Side-chain swaps in a minibinder for an EssD-like domain

The target is a type VII secretion system protein EssD-like domain-containing protein from Gammaproteobacteria.

Target sequence: MTKASKGTPEYKILNEPPPNSQVKLSNGTEFKTNSSGYVDEITYSPSLDKGVRDARQTAVGKEGLPTDVGGHIQGCQLGGTCDRFNLFPQDGNFNNSAYKRWETEIKKGLNNGDQVGAVTVRFSRTDPVSARPDSLVIDYSINGIKMRKSFRNEAGQ

Starting minibinder sequence: MEIEFRPLPGAIERAFAPFLDGEHPGKIKEAIRLLEEAFSTDDKERRKELKRKALEVMKEIGVKDAKDYAEKILDKYSERQYELKFYFL

The predicted pose of the binder on its target:
Amino acid sequence: MTKASKGTPEYKILNEPPPNSQVKLSNGTEFKTNSSGYVDEITYSPSLDKGVRDARQTAVGKEGLPTDVGGHIQGCQLGGTCDRFNLFPQDGNFNNSAYKRWETEIKKGLNNGDQVGAVTVRFSRTDPVSARPDSLVIDYSINGIKMRKSFRNEAGQ
Amino acid sequence: MEIEFRPLPGAIERAFAPFLDGEHPGKIKEAIRLLEEAFSTDDKERRKELKRKALEVMKEIGVKDAKDYAEKILDKYSERQYELKFYFL
């Protein structure tokens, strides 16, 4: 369903996304890349399915600041994979605190039977050739109520 | 897994820009036009045919395949090399 084998065109697109492109996956996930191939916008449907954690996260964390980790855009607890399109260099404190709390809120909604709509994440990058985004905005809905979260990619958020 | 790839507006033209200063700008513009149409249609068979026609236009000016095309701009734009190869697949 969502796993692409190494050496296939699908794996290459998901792990080395083409620049200046829109990519749609058969599961409804859709993302757009900037001129360097980094994801600027992604829409996904969160799920309770188990996500993926692997060595690709370590590599992405090294693309950023020394305190960064390879953070999931769609969290592992929401069904996210470790394909490069779904990872960004993320402040470690931000990853383990504010972002995780938001993910847990979404997971709670799914467990409670709430209608959790598609999630759209938009990144801001002052330097478009940097893998590391400065901030992100999340648009989402629970039971038809539209919500927005804004985070800086920093500790203490 | 099924994946649909579509270049954003202007991306194909920018990827081919290095060749527009060359000996065959008219042929390059025709290839761009064919590829832009190929990525705008929902018809898979028409998309394949338009990509084939674009490659034939490139062959008329001595570009044999996507690899040969990419090599003409290699070394300067390795990320763009990947993108250009992808357009002809």

All structures and outcomes here are computed predictions, and none has been tested in the laboratory.

The first design swapped binder Glu4 to Asp and Leu8 to Val. Their backbones had hydrogen-bonded to those of target Lys24 and Asn20, respectively, and Leu8 also lay against target Asn20 and Ser21. It ranked about level with the starting binder, which remained the incumbent, the best design so far. The shorter side chains preserved these contacts, probably because backbone bonds tolerate modest side-chain changes.

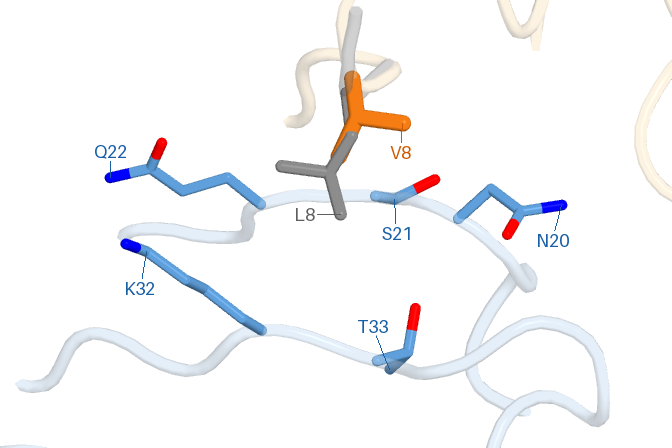
Leu8 to Val near target Asn20 and Ser21, with the old side chain gray, the new one orange and target residues blue. The close-ups each come from a single predicted structure, whose polar contacts are dashed; the text counts only contacts that most of the models share.

Next came Phe5 to Trp and Phe86 to His. Phe5, on the binder's first strand, had touched target Pro18 and Ser21; Phe86, on its fifth helix, touched target Ile13. This design ranked better and became the incumbent. Trp5 additionally reached target Ile13 and Val23, while His86 met target Pro18 and Pro19 and hydrogen-bonded to the backbone of target Glu16. Binder Glu83 also gained a hydrogen bond to target Asn20. A broader ring on hydrophobic surface and a polar ring beside exposed backbone could each have helped.

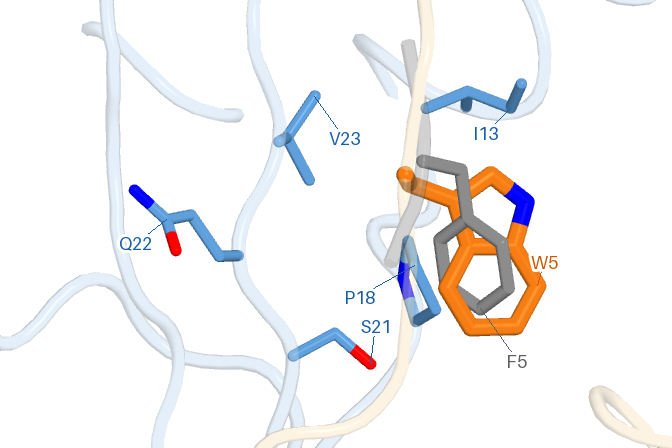
Phe5 to Trp with target Ile13, Pro18, Ser21 and Val23.

Swapping Leu8 to Gly and His86 to Phe altered the residue beside target Asn20 and Ser21 and the one bonded to target Glu16. The design ranked worse, and its position on the target was too uncertain for contacts to be read. Glycine may have loosened the loop, and phenylalanine's ring cannot make histidine's hydrogen bond.

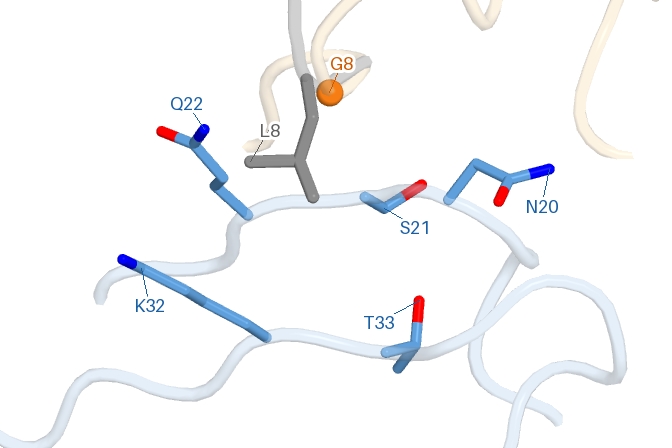
Leu8 to Gly near target Asn20, Ser21 and Gln22.

Three swaps on the fifth helix followed: Gln81 to Ala, Glu83 to Leu and Lys85 to Glu. Only Glu83 had consistently touched the target, at Pro19 and Asn20. Ranking far better, this design took over as incumbent. Leu83 rested against target Glu16 and Pro19, Glu85 formed a salt bridge with target Lys12, and Ala81 made no lasting contact. Binder Tyr82 left target Pro17 and Pro19, while binder Arg80 settled against target Ser36 and Tyr38, hydrogen-bonding to the Ser36 backbone. Removing an acid near Glu16 and adding one near Lys12 plausibly improved the charge match, though no swap could be credited alone.

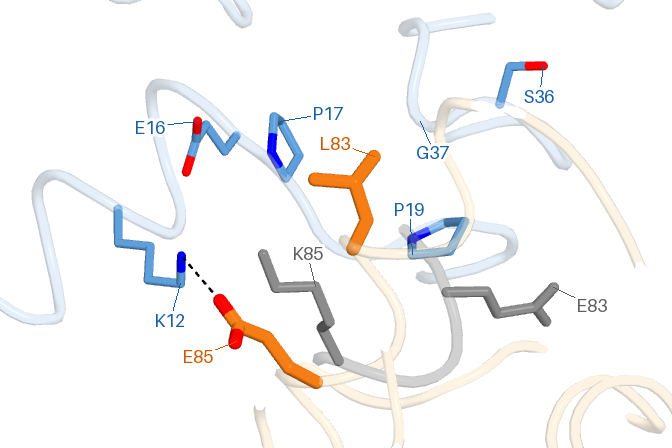
Glu83 to Leu and Lys85 to Glu near target Lys12, Glu16 and Pro19, with the old binder laid onto the new pose.

Trp5 to Ile was then paired with His86 to Phe. Trp5 had covered target Pro18, Ser21 and Val23; His86 now touched target Lys12, Ile13 and Pro18 and still bonded to Glu16. The pair ranked far worse. Ile5 reached only target Ile13 and Pro18, Phe86 merely grazed Ile13, and binder Arg80 drew away from target Ser36 and Tyr38. Hydrophobicity alone apparently could not replace the lost reach and hydrogen bond.

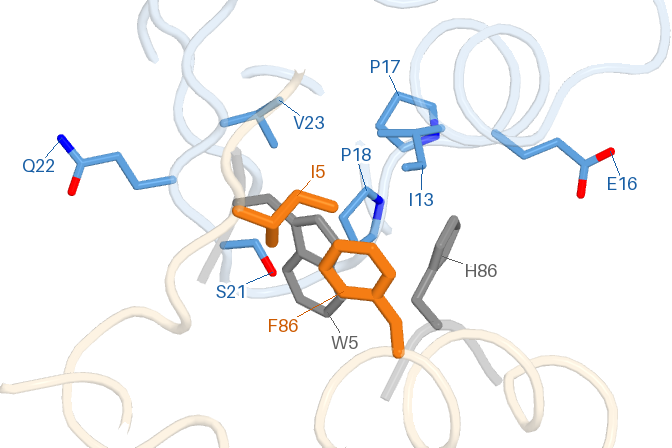
Trp5 to Ile and His86 to Phe with target Ile13, Glu16, Pro18 and Val23.

Another design changed Glu36 to Lys, in the binder's second helix, and Asp75 to Pro, in a loop. Neither original residue had persistently touched the target. It ranked better and replaced the incumbent. The new residues also stayed clear of the target, so contacts did not explain the gain. Proline might have stiffened the loop, or the shift toward positive charge might have mattered.

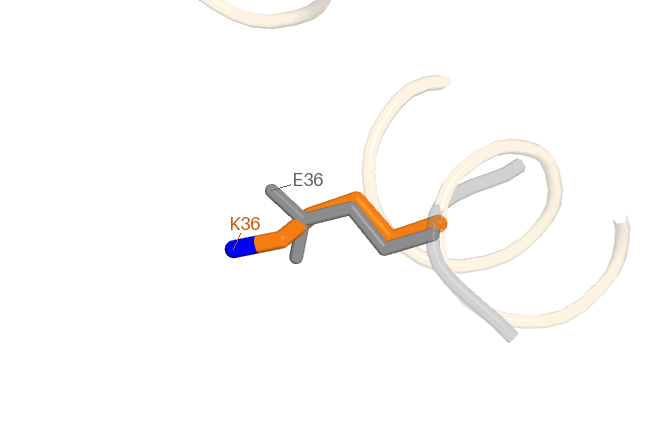
Glu36 to Lys, with no target residue close enough to draw.

Arg6 to Phe, Ala11 to Met and His86 to Phe came together. Arg6 had paired backbones with target Gln22, Ala11 touched target Asn20, and His86 bonded to target Glu16. The result ranked far worse than the incumbent. Phe6 kept its backbone bond and leaned on target Gln22 and Lys24, Met11 stayed beside Asn20, and Phe86 met target Pro9, Ile13 and Pro18. However, the Glu16 bond vanished, binder Trp5 lost target Val23, and binder Arg80 lost target Ser36. The added nonpolar contact seemingly did not offset these losses.

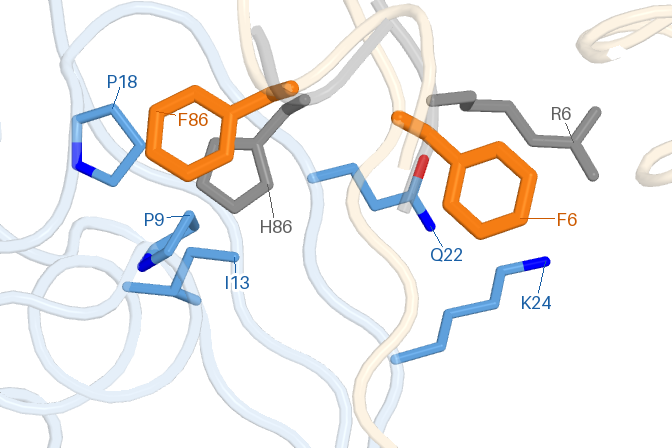
His86 to Phe and Arg6 to Phe near target Ile13, Pro18, Gln22 and Lys24, with the old binder laid onto the new pose.

The next design combined Met1 to Thr, Glu2 to Lys and Leu83 to Met. Binder Met1 had touched target Met1, Thr2 and Leu25, Glu2 hydrogen-bonded through its backbone to target Ser26, and Leu83 lay against target Glu16 and Pro19. It ranked worse. Thr1 stayed by target Thr2 and bonded to the backbone of target Lys3, but lost the hydrophobic partners. Lys2 kept only part of the bonding to Ser26, and Met83 traded target Pro19 for Pro17. Poorer nonpolar contact at either site could have been responsible.

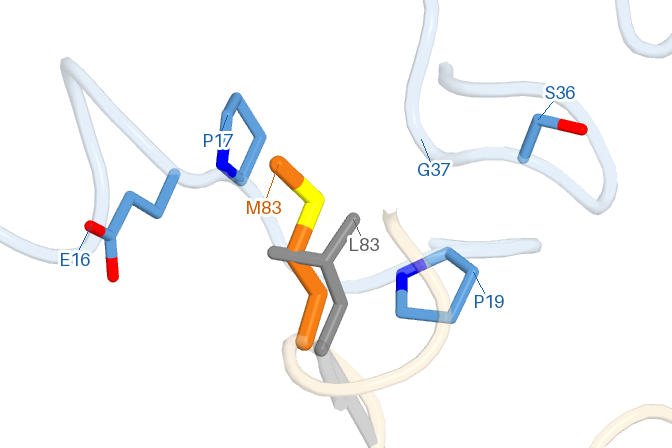
Leu83 to Met beside target Glu16, Pro17 and Pro19.

Glu2 to Gln and Trp5 to Arg changed the partner of target Ser26 and the ring spanning target Ile13, Pro18, Ser21 and Val23. This combination ranked far worse. Gln2 preserved the bonds to Ser26, but Arg5 touched only Ile13, and binder Arg80 lost target Ser36 and Tyr38. Arg5 was the likelier cause, since a flexible, charged side chain is a poor cover for a largely nonpolar patch.

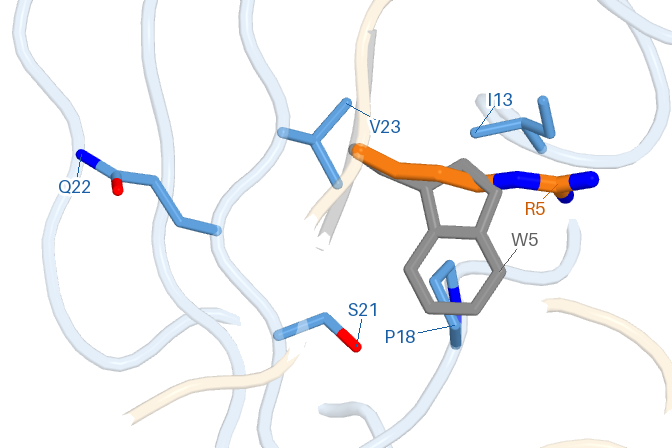
Trp5 to Arg among target Ile13, Pro18, Ser21 and Val23.

Leu83 to Phe and His86 to Ile replaced the two helix residues contacting target Glu16, one by packing and the other by a hydrogen bond. The design ranked far below the incumbent. Phe83 sat against target Pro18 and Pro19, Ile86 retained only Pro18, and binder Arg80 lost target Ser36. With neither new residue engaging Glu16, the helix probably sat less securely.

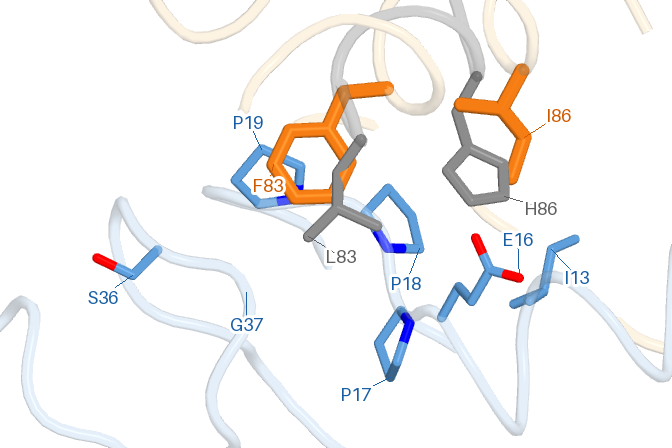
Leu83 to Phe and His86 to Ile with target Glu16, Pro18 and Pro19.

Then Ile3 was swapped to Asp and Leu84 to Trp. Ile3 had nestled against target Glu10, Ile13 and Leu14, and Leu84 against target Pro19. The design ranked far worse, and no reliable binding arrangement was predicted. Aspartate would put a negative charge beside hydrophobic residues and an acid on the target's helix, while tryptophan might crowd Pro19. Either could have disrupted the fit.

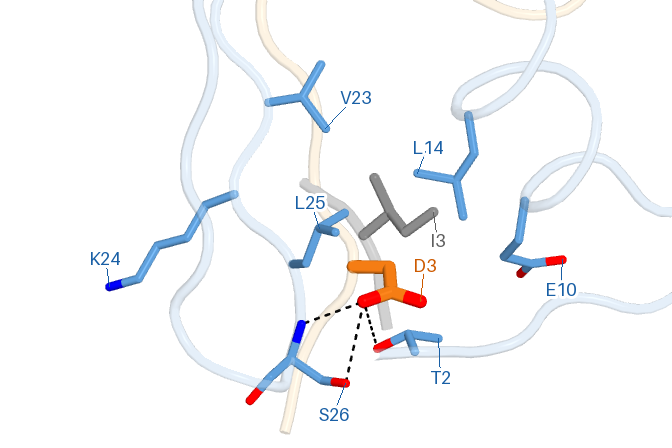
Ile3 to Asp near target Glu10, Leu14, Val23 and Leu25.

A further design carried Trp5 to Phe, Leu8 to Gly and Pro9 to Glu. Trp5 had spanned target Ile13, Pro18, Ser21 and Val23, Leu8 touched target Asn20 and Ser21, and binder Pro9 had no regular partner. Its ranking was far worse. Phe5 lost Ser21, Gly8 kept only the backbone bond to Asn20, and Glu9 found no partner. Adding glycine while removing proline likely made the loop floppier, and the smaller ring may have added to the cost.

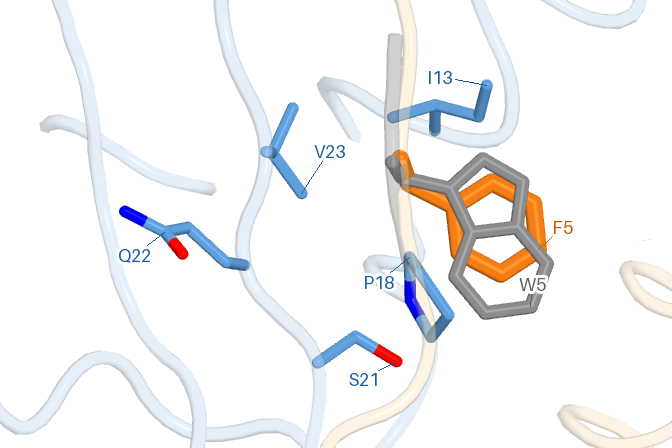
Trp5 to Phe with target Ile13, Pro18, Ser21 and Val23.

Glu2 to Ser accompanied Leu83 to Ile. The old residues had contacted target Ser26 and target Glu16 and Pro19, respectively. This design ranked worse. Ser2 maintained the bonds to Ser26, whereas Ile83 kept Pro19 but lost Glu16, which binder Tyr82 now touched. Isoleucine branches closer to the backbone than leucine, which may have suited both the helix and this surface less well.

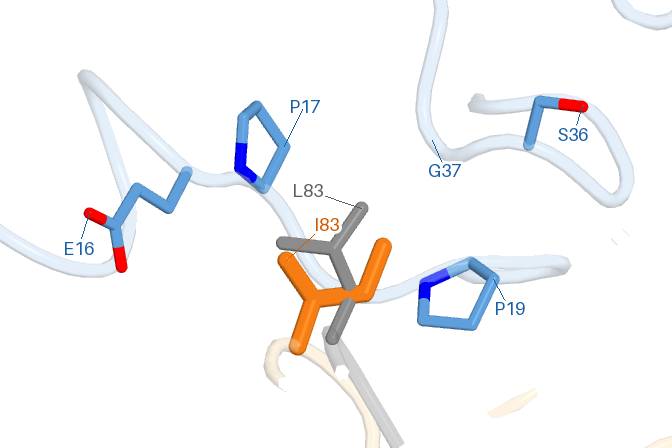
Leu83 to Ile near target Glu16, Pro17 and Pro19.

In the following design, Arg6 went to Gln and His86 to Leu. Arg6 had paired with target Gln22, while His86 touched target Lys12, Ile13 and Pro18 and bonded to Glu16. It ranked far worse. Gln6 kept the backbone pairing, but Leu86 reached only Ile13, and binder Trp5 and Arg80 lost target Val23 and Ser36, respectively. This again suggested a need for histidine's polar ring, although losing arginine could also have mattered.

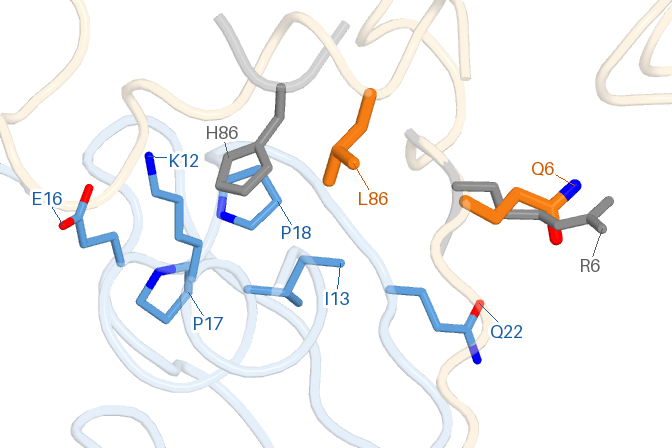
His86 to Leu and Arg6 to Gln with target Ile13, Glu16, Pro18 and Gln22.

Leu83 to Tyr was tried with Glu85 to Asp and Leu89 to Gln. Leu83 had touched target Glu16 and Pro19; Leu89 lay against target Lys12, which Glu85 by now only brushed. The incumbent held, as this design ranked worse. Asp85 formed a salt bridge and Gln89 a hydrogen bond with Lys12, but Tyr83 lost Pro19, and binder Arg80 came near the similarly charged target Arg84. Exposed polar bonds compete with water and perhaps could not repay the lost packing.

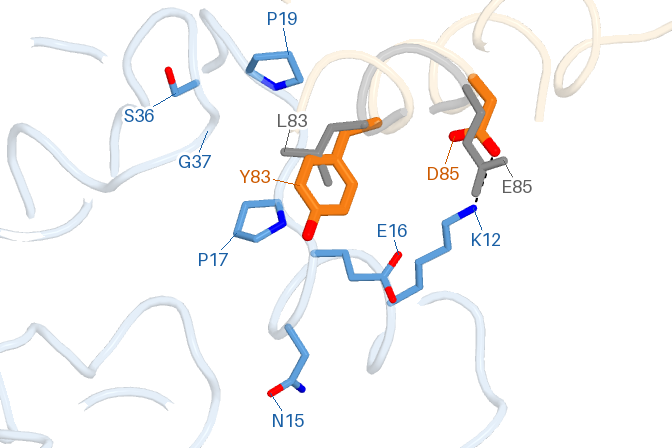
Leu83 to Tyr and Glu85 to Asp near target Lys12, Glu16 and Pro19.

Ile3 to Tyr, Arg6 to Ser and Arg80 to Trp made up another design. Ile3 had touched target Glu10, Ile13 and Leu14, Arg6 paired with target Gln22, and Arg80 engaged target Ser36 and Tyr38. It ranked far worse. Tyr3 gained target Pro9 and Val23 but lost Leu14, Ser6 kept the pairing, and Trp80 made no sustained contact. Binder Trp5 lost Val23, and binder Leu83 lost target Glu16 and Pro19. Tyrosine may have crowded Trp5 while the helix lost its arginine anchor.

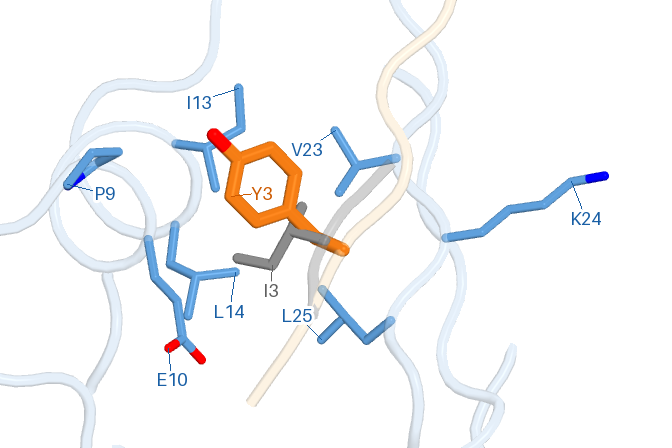
Ile3 to Tyr among target Glu10, Ile13, Leu14 and Val23.

The best design overall carried Phe5 to Trp, Glu36 to Lys, Asp75 to Pro, Gln81 to Ala, Glu83 to Leu, Lys85 to Glu and Phe86 to His. It ranked far better than the start, with a confidently predicted interface.

Final sequence: MEIEWRPLPGAIERAFAPFLDGEHPGKIKEAIRLLKEAFSTDDKERRKELKRKALEVMKEIGVKDAKDYAEKILPKYSERAYLLEHYFL

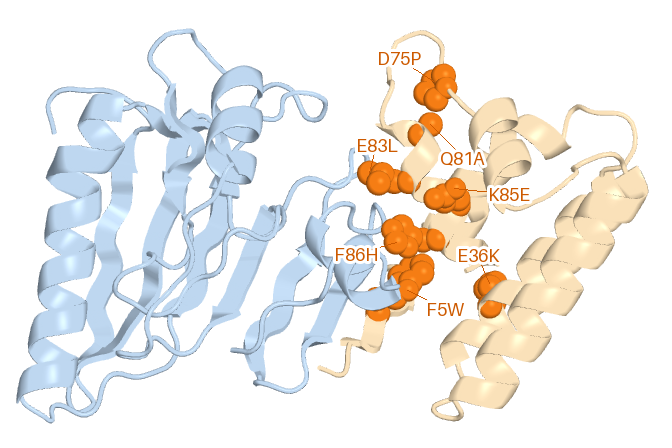
The final complex, with the target pale blue, the binder pale orange and side chains differing from the start as orange spheres.

The predictions favored a binder whose residues 2, 4, 6 and 8 paired backbones with target Ser26, Lys24, Gln22 and Asn20. Along that stretch, they favored hydrophobic Met1 by target Leu25, compact Ile3 against target Ile13 and Leu14, broad Trp5 across target Ile13, Pro18, Ser21 and Val23, and leucine or valine at position 8. On the binder's fifth helix, they favored Arg80 against target Ser36 and Tyr38, leucines at 83 and 84 against target Pro19, and His86 bonding to the backbone of target Glu16. Beyond the helix, Leu89 met target Lys12, where a nearby acid at binder position 85 appeared compatible.

The predictions argued against charge at binder positions 3 and 5, a smaller residue at 5, glycine at 8 and purely nonpolar residues at 86. Every design replacing Leu83 or Arg6 also ranked worse. Because swaps always came in groups, these preferences remain inferences about each position.